# Review of a minibinder against an archaeal Nudix hydrolase domain-containing protein

A loop phenylalanine marked the site on this archaeal Nudix hydrolase domain-containing protein, lying between a hydrophobic patch and a run of charged residues. The binder was a 68-residue miniprotein. All structures and binding effects described here were computed with a model, and none was measured.

Target sequence: MKTYATVVGVVKYKDRILLLKRHSKRSCSPNKWQPVSGYFKEKEAAEDAVLREVKEETGLDGKIIKAGKVFENKDKWGRWITKLFLIKVKSNKLKLDPHEHSEHRWIKPAEYSKFECIGDIKKDLKVLGLI

Starting binder: MEESALLSFFREYARELVKEKGGDESNYSIEAEEDEKENTYIVTISYRTKNGEKSVRLKFPKGPPRRR

In the starting design, Leu6 and Phe9 of the binder's helix rested on that phenylalanine, target Phe40. Binder Phe9 and Tyr13 covered target Val70 and Ile81, while the binder's third strand ran along target Thr3, Tyr4 and Ala5. Its C-terminal tail continued past target Tyr39. Every replacement below was in the binder, and the starting design served as the first lead.

Candidate 1. Ser4→Lys + Leu6→Ile + Glu12→Asp was predicted to bind worse than the starting design and was dropped. Ser4, just before the helix, had grazed target Lys43, and Leu6 had lain against target Phe40 and Lys43. Helix residue Glu12 had formed a salt bridge with target Lys83 and a hydrogen bond to the backbone of target Val70. A shorter aspartate might not reach those partners, but the binder could not be placed reliably, so the cause stayed open.

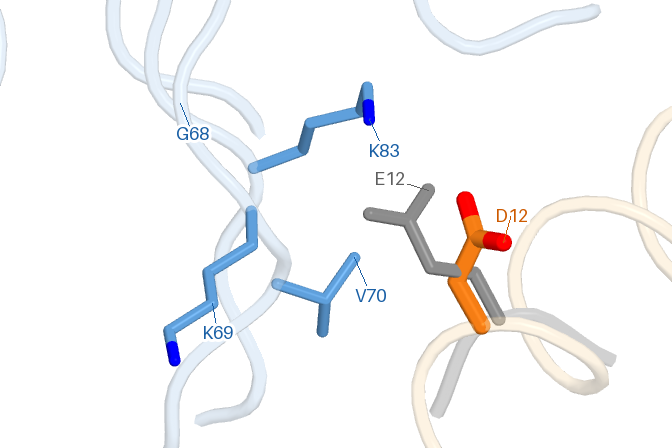
Glu12→Asp is shown near target Val70 and Lys83, with the old side chain in gray, the new one in orange and target residues in blue. In every panel, a dashed line is a polar contact in that particular model; the discussion ignores those that don't recur across predictions.

Candidate 2. Leu6→Thr + Glu16→Asp + Leu58→Thr was far less likely to bind, by the model. Leu6 had covered target Phe40 and Lys43, and Leu58, on the third strand, had leaned on target Arg79. Helix residue Glu16 had only skimmed target Lys69 and Val70. Trading leucines for small, polar threonines plausibly cost hydrophobic contact, though no dependable structure was available to check this. The starting design stayed.

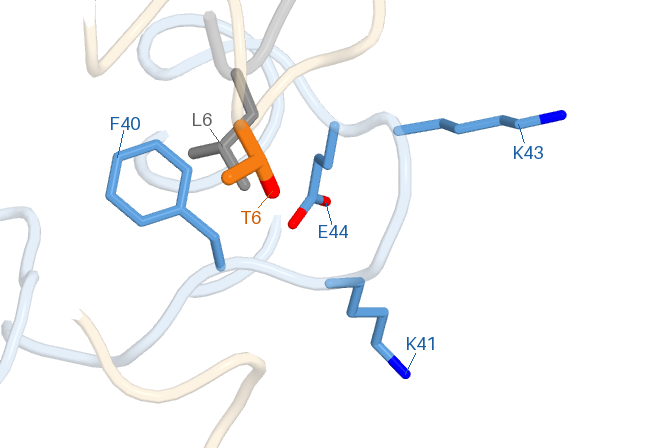
Leu6→Thr is shown with target Phe40, Lys41, Lys43 and Glu44.

Candidate 3. With Asn39→Arg, the design was predicted to bind better and became the current lead. On the second strand, the asparagine had made no lasting contact with the target, whereas the longer, positive arginine formed a salt bridge with target Glu42. Binder Lys62 also settled against that glutamate. Better pairing with this acidic loop residue probably explained the gain.

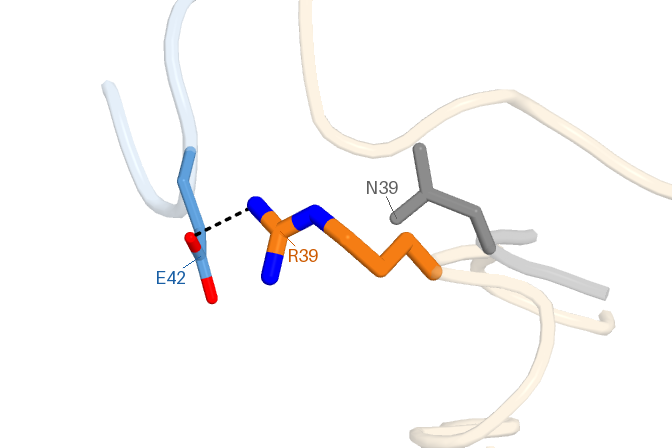
Asn39→Arg appears beside target Glu42.

Candidate 4. Met1→Gln left predicted binding about the same and was not kept. Neither side chain engaged the target consistently from the N-terminus, so the change in polarity apparently had little to act on.

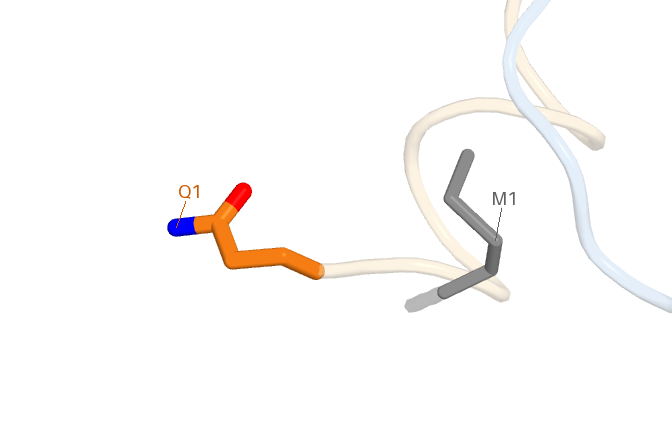
Met1→Gln is shown with the old binder overlaid on the new pose and no target residue near enough to draw.

Candidate 5. Leu6→Ala was predicted to bind worse than the current lead and was set aside. Alanine still met target Lys43 but no longer reached target Phe40. Because alanine is well suited to a helix, the loss more likely came from uncovering the aromatic ring than from disturbing the binder's fold.

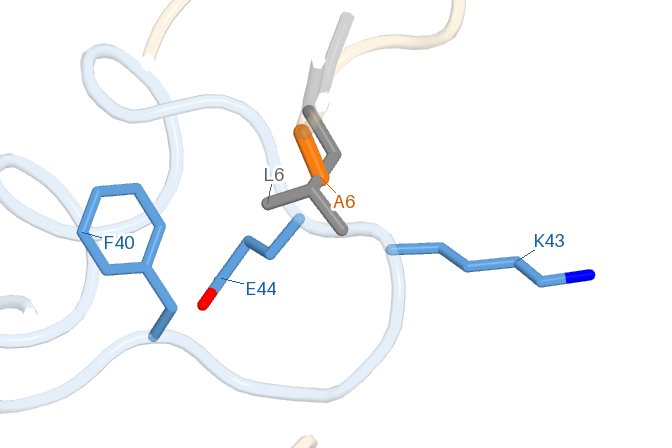
Leu6→Ala is drawn with target Phe40, Lys43 and Glu44.

Candidate 6. Leu58→Arg made the design more likely to bind, by the model, and was carried forward. Like the leucine, the new third-strand arginine lay against target Arg79, although this now brought positive charges together. Binder Pro61 also regained the contact with target Tyr4 seen at the start. Arginines can stack their flat ends despite their charge, but the contacts did not clearly explain the improvement.

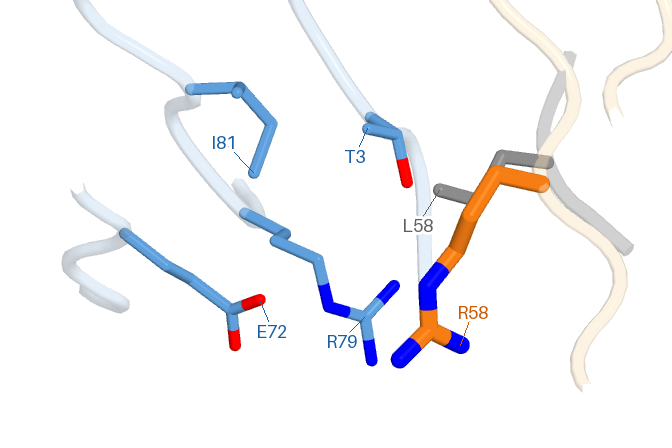
Leu58→Arg is shown among target Thr3, Glu72, Arg79 and Ile81.

Candidate 7. Ala5→Tyr was predicted to bind far worse and was discarded. The small helix residue had fitted against target Ala45, while tyrosine lay on target Lys43 instead. That lysine lost its contact with binder Leu6 and its salt bridge with binder Glu34. The ring was probably too large for the space and disturbed the neighbouring interactions.

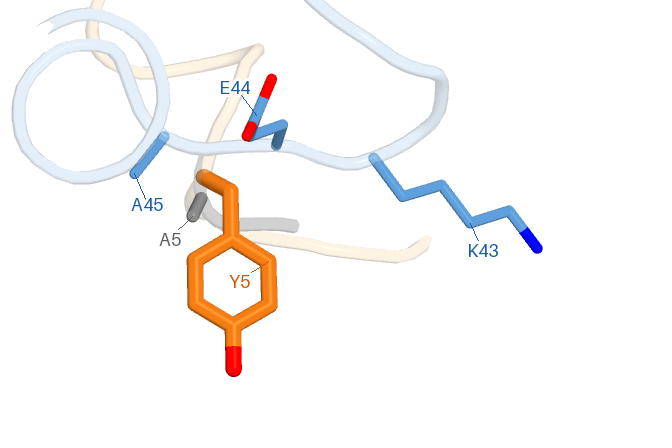
Ala5→Tyr appears with target Lys43, Glu44 and Ala45.

Candidate 8. For Phe60→Tyr + Pro61→Val + Lys62→Leu, predicted binding was far worse, and the current lead stood. At the end of the third strand, Tyr60 kept the phenylalanine's contacts with target Thr3 and Ile81 but lost target Tyr4 and Ala5. Val61 stayed on target Tyr4 and added a backbone hydrogen bond to target Thr3. In the following loop, Leu62 gave up the salt bridge to target Glu42, and binder Glu34 and Tyr41 also lost their links to target Lys43. A hydroxyl in a nonpolar patch and the missing charge were both plausible causes, but neither was isolated.

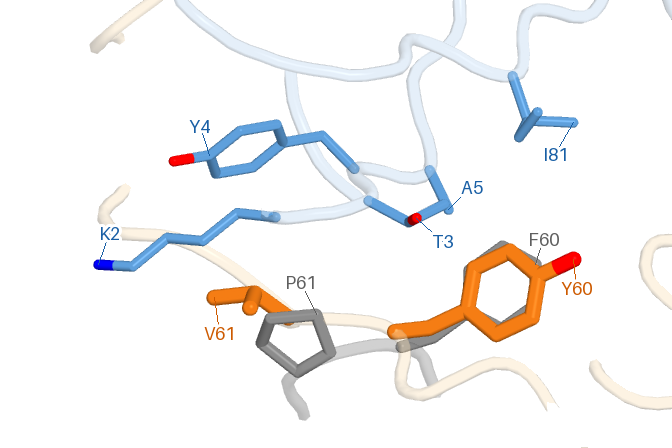
Phe60→Tyr + Pro61→Val is shown with target Thr3, Tyr4, Ala5 and Ile81.

Candidate 9. Arg66→His made no appreciable difference to predicted binding, leaving the current lead in place. This tail position had no steady partner on the target with either residue, suggesting that its positive charge contributed little.

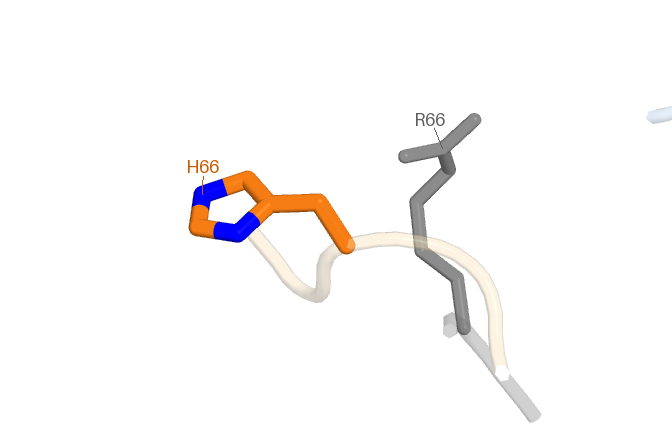
Arg66→His is shown with the old binder superposed on the new pose and no target residue within drawing range.

Candidate 10. Leu6→Ile + Arg66→His + Arg67→Val was predicted to bind better, and all three replacements entered the current lead. Isoleucine preserved the helix's contacts with target Phe40 and Lys43, and His66 remained unengaged. Where Arg67 had only brushed target Tyr39, Val67 hydrogen-bonded to it through the binder backbone. That bond may have helped, although the credit could not be divided. The result also showed that Ile6, part of candidate 1, was tolerable in other company.

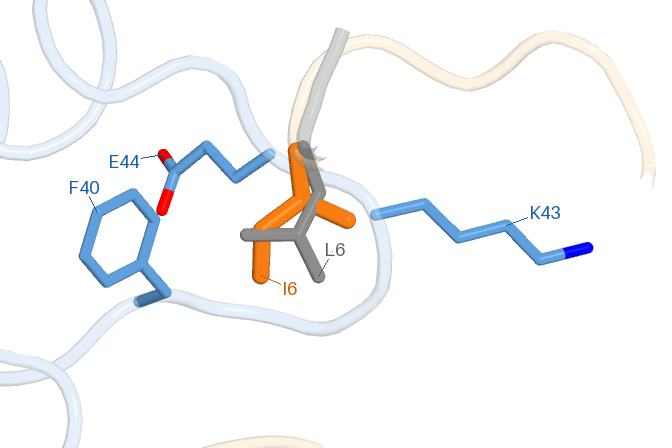
Leu6→Ile is drawn beside target Phe40, Lys43 and Glu44.

Candidate 11. By the model, Gly63→Asp + Val67→Pro + Arg68→His was more likely to bind, and it became the current lead. Terminal Arg68 had made only glancing contacts, but His68 rested on target Trp80 and formed backbone hydrogen bonds to target Arg22 and Arg26. Asp63 found no stable partner, and Pro67 lost the bond to target Tyr39. Elsewhere in the binder, Pro64 gained target Tyr4, Pro65 left target Tyr39, and Ile6 added a backbone hydrogen bond with target Lys43. A stiffer, less positive tail may have settled more easily beside the target's arginines.

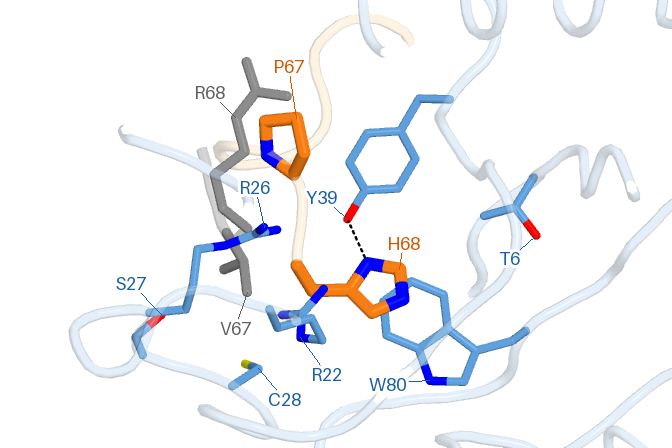
Val67→Pro + Arg68→His is shown with target Arg22, Arg26, Tyr39 and Trp80.

Candidate 12. Ala5→Val + Glu16→Gln + Lys59→Ile was predicted to bind worse and went no further. Val5 spread from target Ala45 onto target Lys43 and Glu44, while binder Ser4 and Ile6 lost their hold on that lysine. Gln16 still lay on target Lys69, and third-strand position 59 remained at the fringe of target Thr3. The resemblance to candidate 7 suggested crowding at position 5, without isolating it.

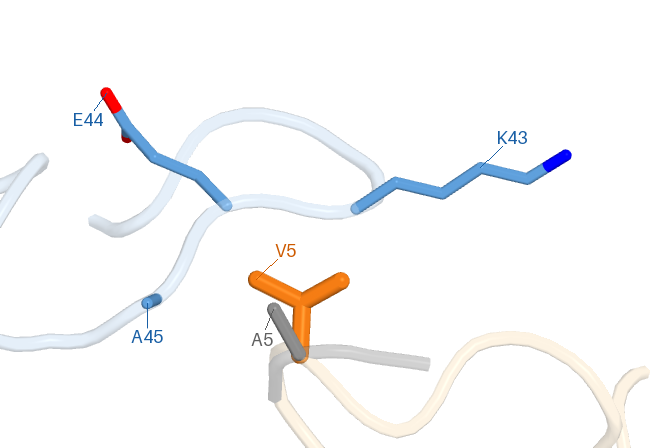
Ala5→Val appears next to target Lys43, Glu44 and Ala45.

Candidate 13. Lys59→Thr was about as likely to bind as the current lead, by the model, and was not adopted. Threonine generally suits strands, but like the lysine it only grazed target Thr3. This side chain seemed to matter little to the interface.

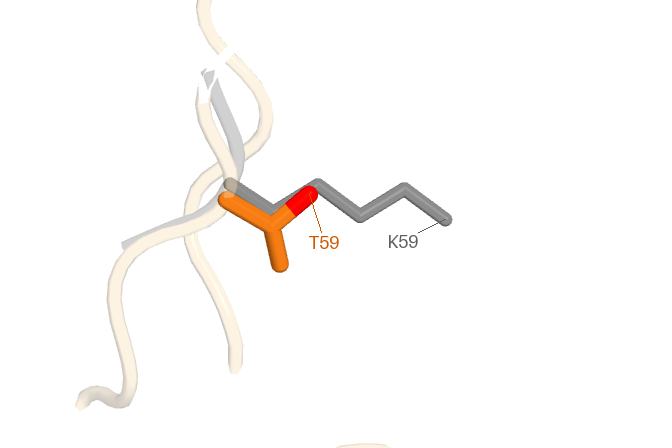
Lys59→Thr is shown with no target residue close enough to draw.

Candidate 14. Predicted binding was worse with Ile6→Val + Lys19→Glu + Arg39→His, so the current lead was retained. Val6 still touched target Phe40 and Lys43 but lacked the backbone hydrogen bond to the latter. His39, shorter than arginine and mostly neutral, lost the salt bridge to target Glu42. On the helix, Glu19 removed a positive charge near target Lys69 without pairing with it. The losses at positions 6 and 39 were the likelier causes.

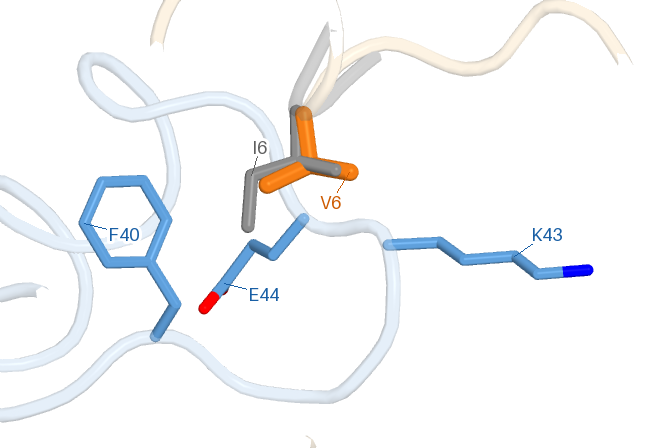
Ile6→Val is shown against target Phe40, Lys43 and Glu44.

Candidate 15. Ile6→Val + Glu16→Thr + Arg39→His was less likely to bind, by the model, and was dropped. The backbone bond to target Lys43 and the salt bridge to target Glu42 disappeared again. Position 16 exchanged its contact with target Lys69 for a hydrogen bond to the backbone of target Val70. As in candidate 14, binder Pro65 left target Tyr4. The repetition pointed to the shared Val6 and His39 but could not separate them.

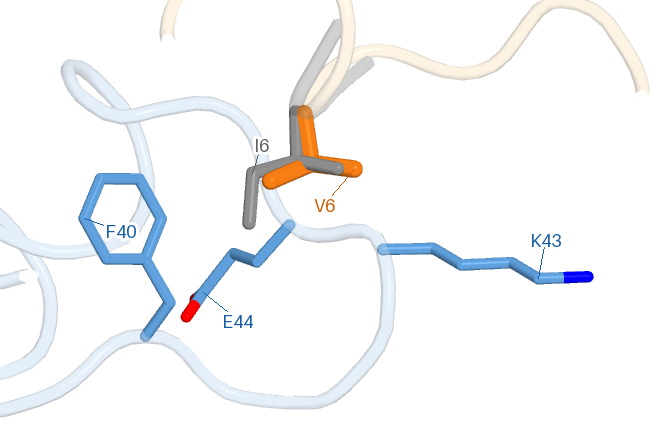
Ile6→Val is drawn with target Phe40, Lys43 and Glu44.

Candidate 16. With Lys19→Asn, predicted binding was essentially unchanged, and the lysine stayed. The neutral helix residue removed a like charge near target Lys69 and made no lasting contact of its own. Any repulsion between the flexible lysines was probably weak.

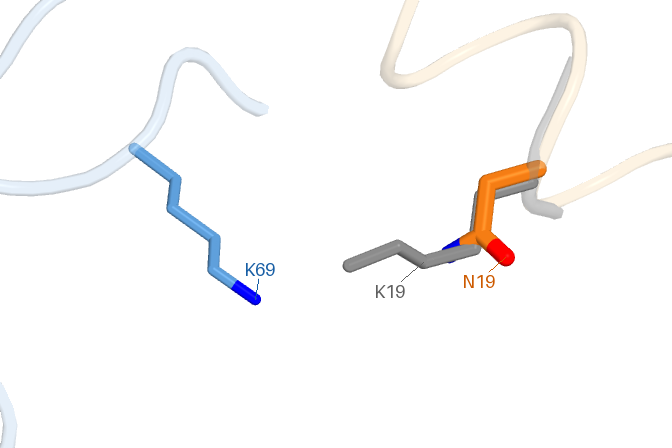
Lys19→Asn appears with target Lys69.

Candidate 17. Glu34→Gln + Arg39→Ser + Arg58→Tyr was predicted to bind far worse and was rejected. Gln34, on the first strand, lost the salt bridge to target Lys43, and Ser39 lost the one to target Glu42. Binder Ser4, Ala5 and Ile6 also shed interactions with that loop. Tyr58 kept target Arg79 and added target Thr3 and Ile81, while the helix's aromatic residues gained contacts nearby. The extra packing apparently could not make up for a looser hold on the charged loop.

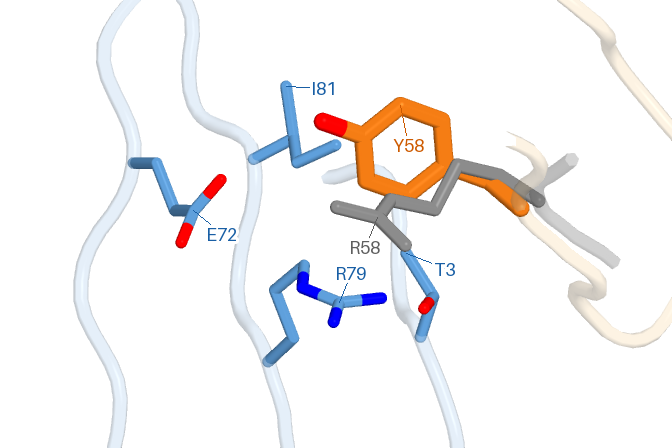
Arg58→Tyr is shown among target Thr3, Glu72, Arg79 and Ile81.

Candidate 18. Glu16→Phe was predicted to bind about as well as the current lead and was not taken up. The glutamate had rested on target Lys69, whereas the ring reached from the helix to target Phe71 and Glu72. It seemed to trade one peripheral interaction for another of similar value.

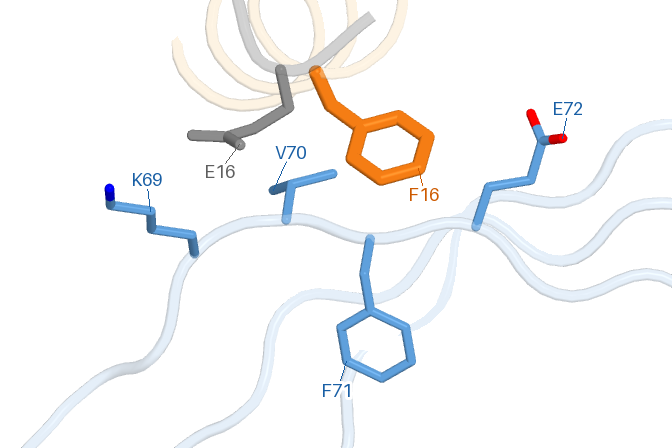
Glu16→Phe is drawn with target Lys69, Val70, Phe71 and Glu72.

The best design overall was candidate 11, which had a confidently modelled interface and was predicted to bind far better than the start. It carried Leu6→Ile + Asn39→Arg + Leu58→Arg + Gly63→Asp + Arg66→His + Arg67→Pro + Arg68→His.

Final binder: MEESAILSFFREYARELVKEKGGDESNYSIEAEEDEKERTYIVTISYRTKNGEKSVRRKFPKDPPHPH

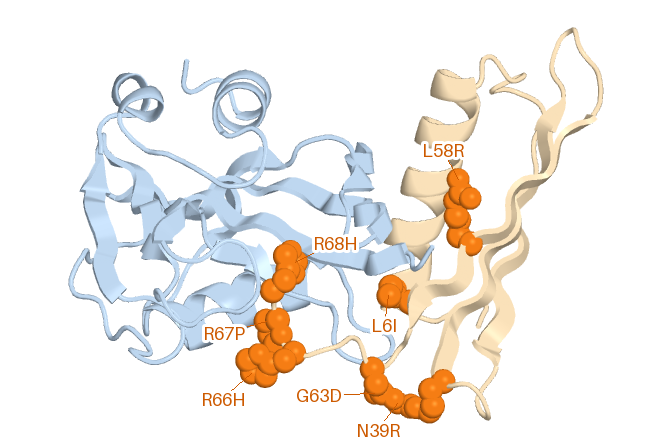
The whole final complex is shown with the target in pale blue, the binder in pale orange and side chains that differ from the start as orange spheres.

The predictions favored keeping a hydrophobic center, with binder Phe9, Tyr13 and Phe60 together covering target Ala5, Phe40, Val70 and Ile81, although none of these binder residues was varied alone. At binder position 6 they favored leucine or isoleucine against target Phe40, and at position 5 a small alanine against target Ala45. Around that center they favored complementary charges: binder Arg39 and Lys62 for target Glu42, binder Glu34 for target Lys43, and binder Glu12 for target Lys83. Of these, only Arg39 was tested by itself. Arginine was also preferred to leucine at binder position 58, despite neighbouring target Arg79, and the favored tail was proline-rich and less basic, with His68 on target Trp80.

Binder positions 1, 16, 19, 59 and 66 tolerated the single replacements tried. The changes to avoid, by these predictions, were added bulk at position 5, a smaller side chain at position 6, the joint replacement tried at positions 60 to 62, and combinations that gave up salt bridges to target Glu42 and Lys43.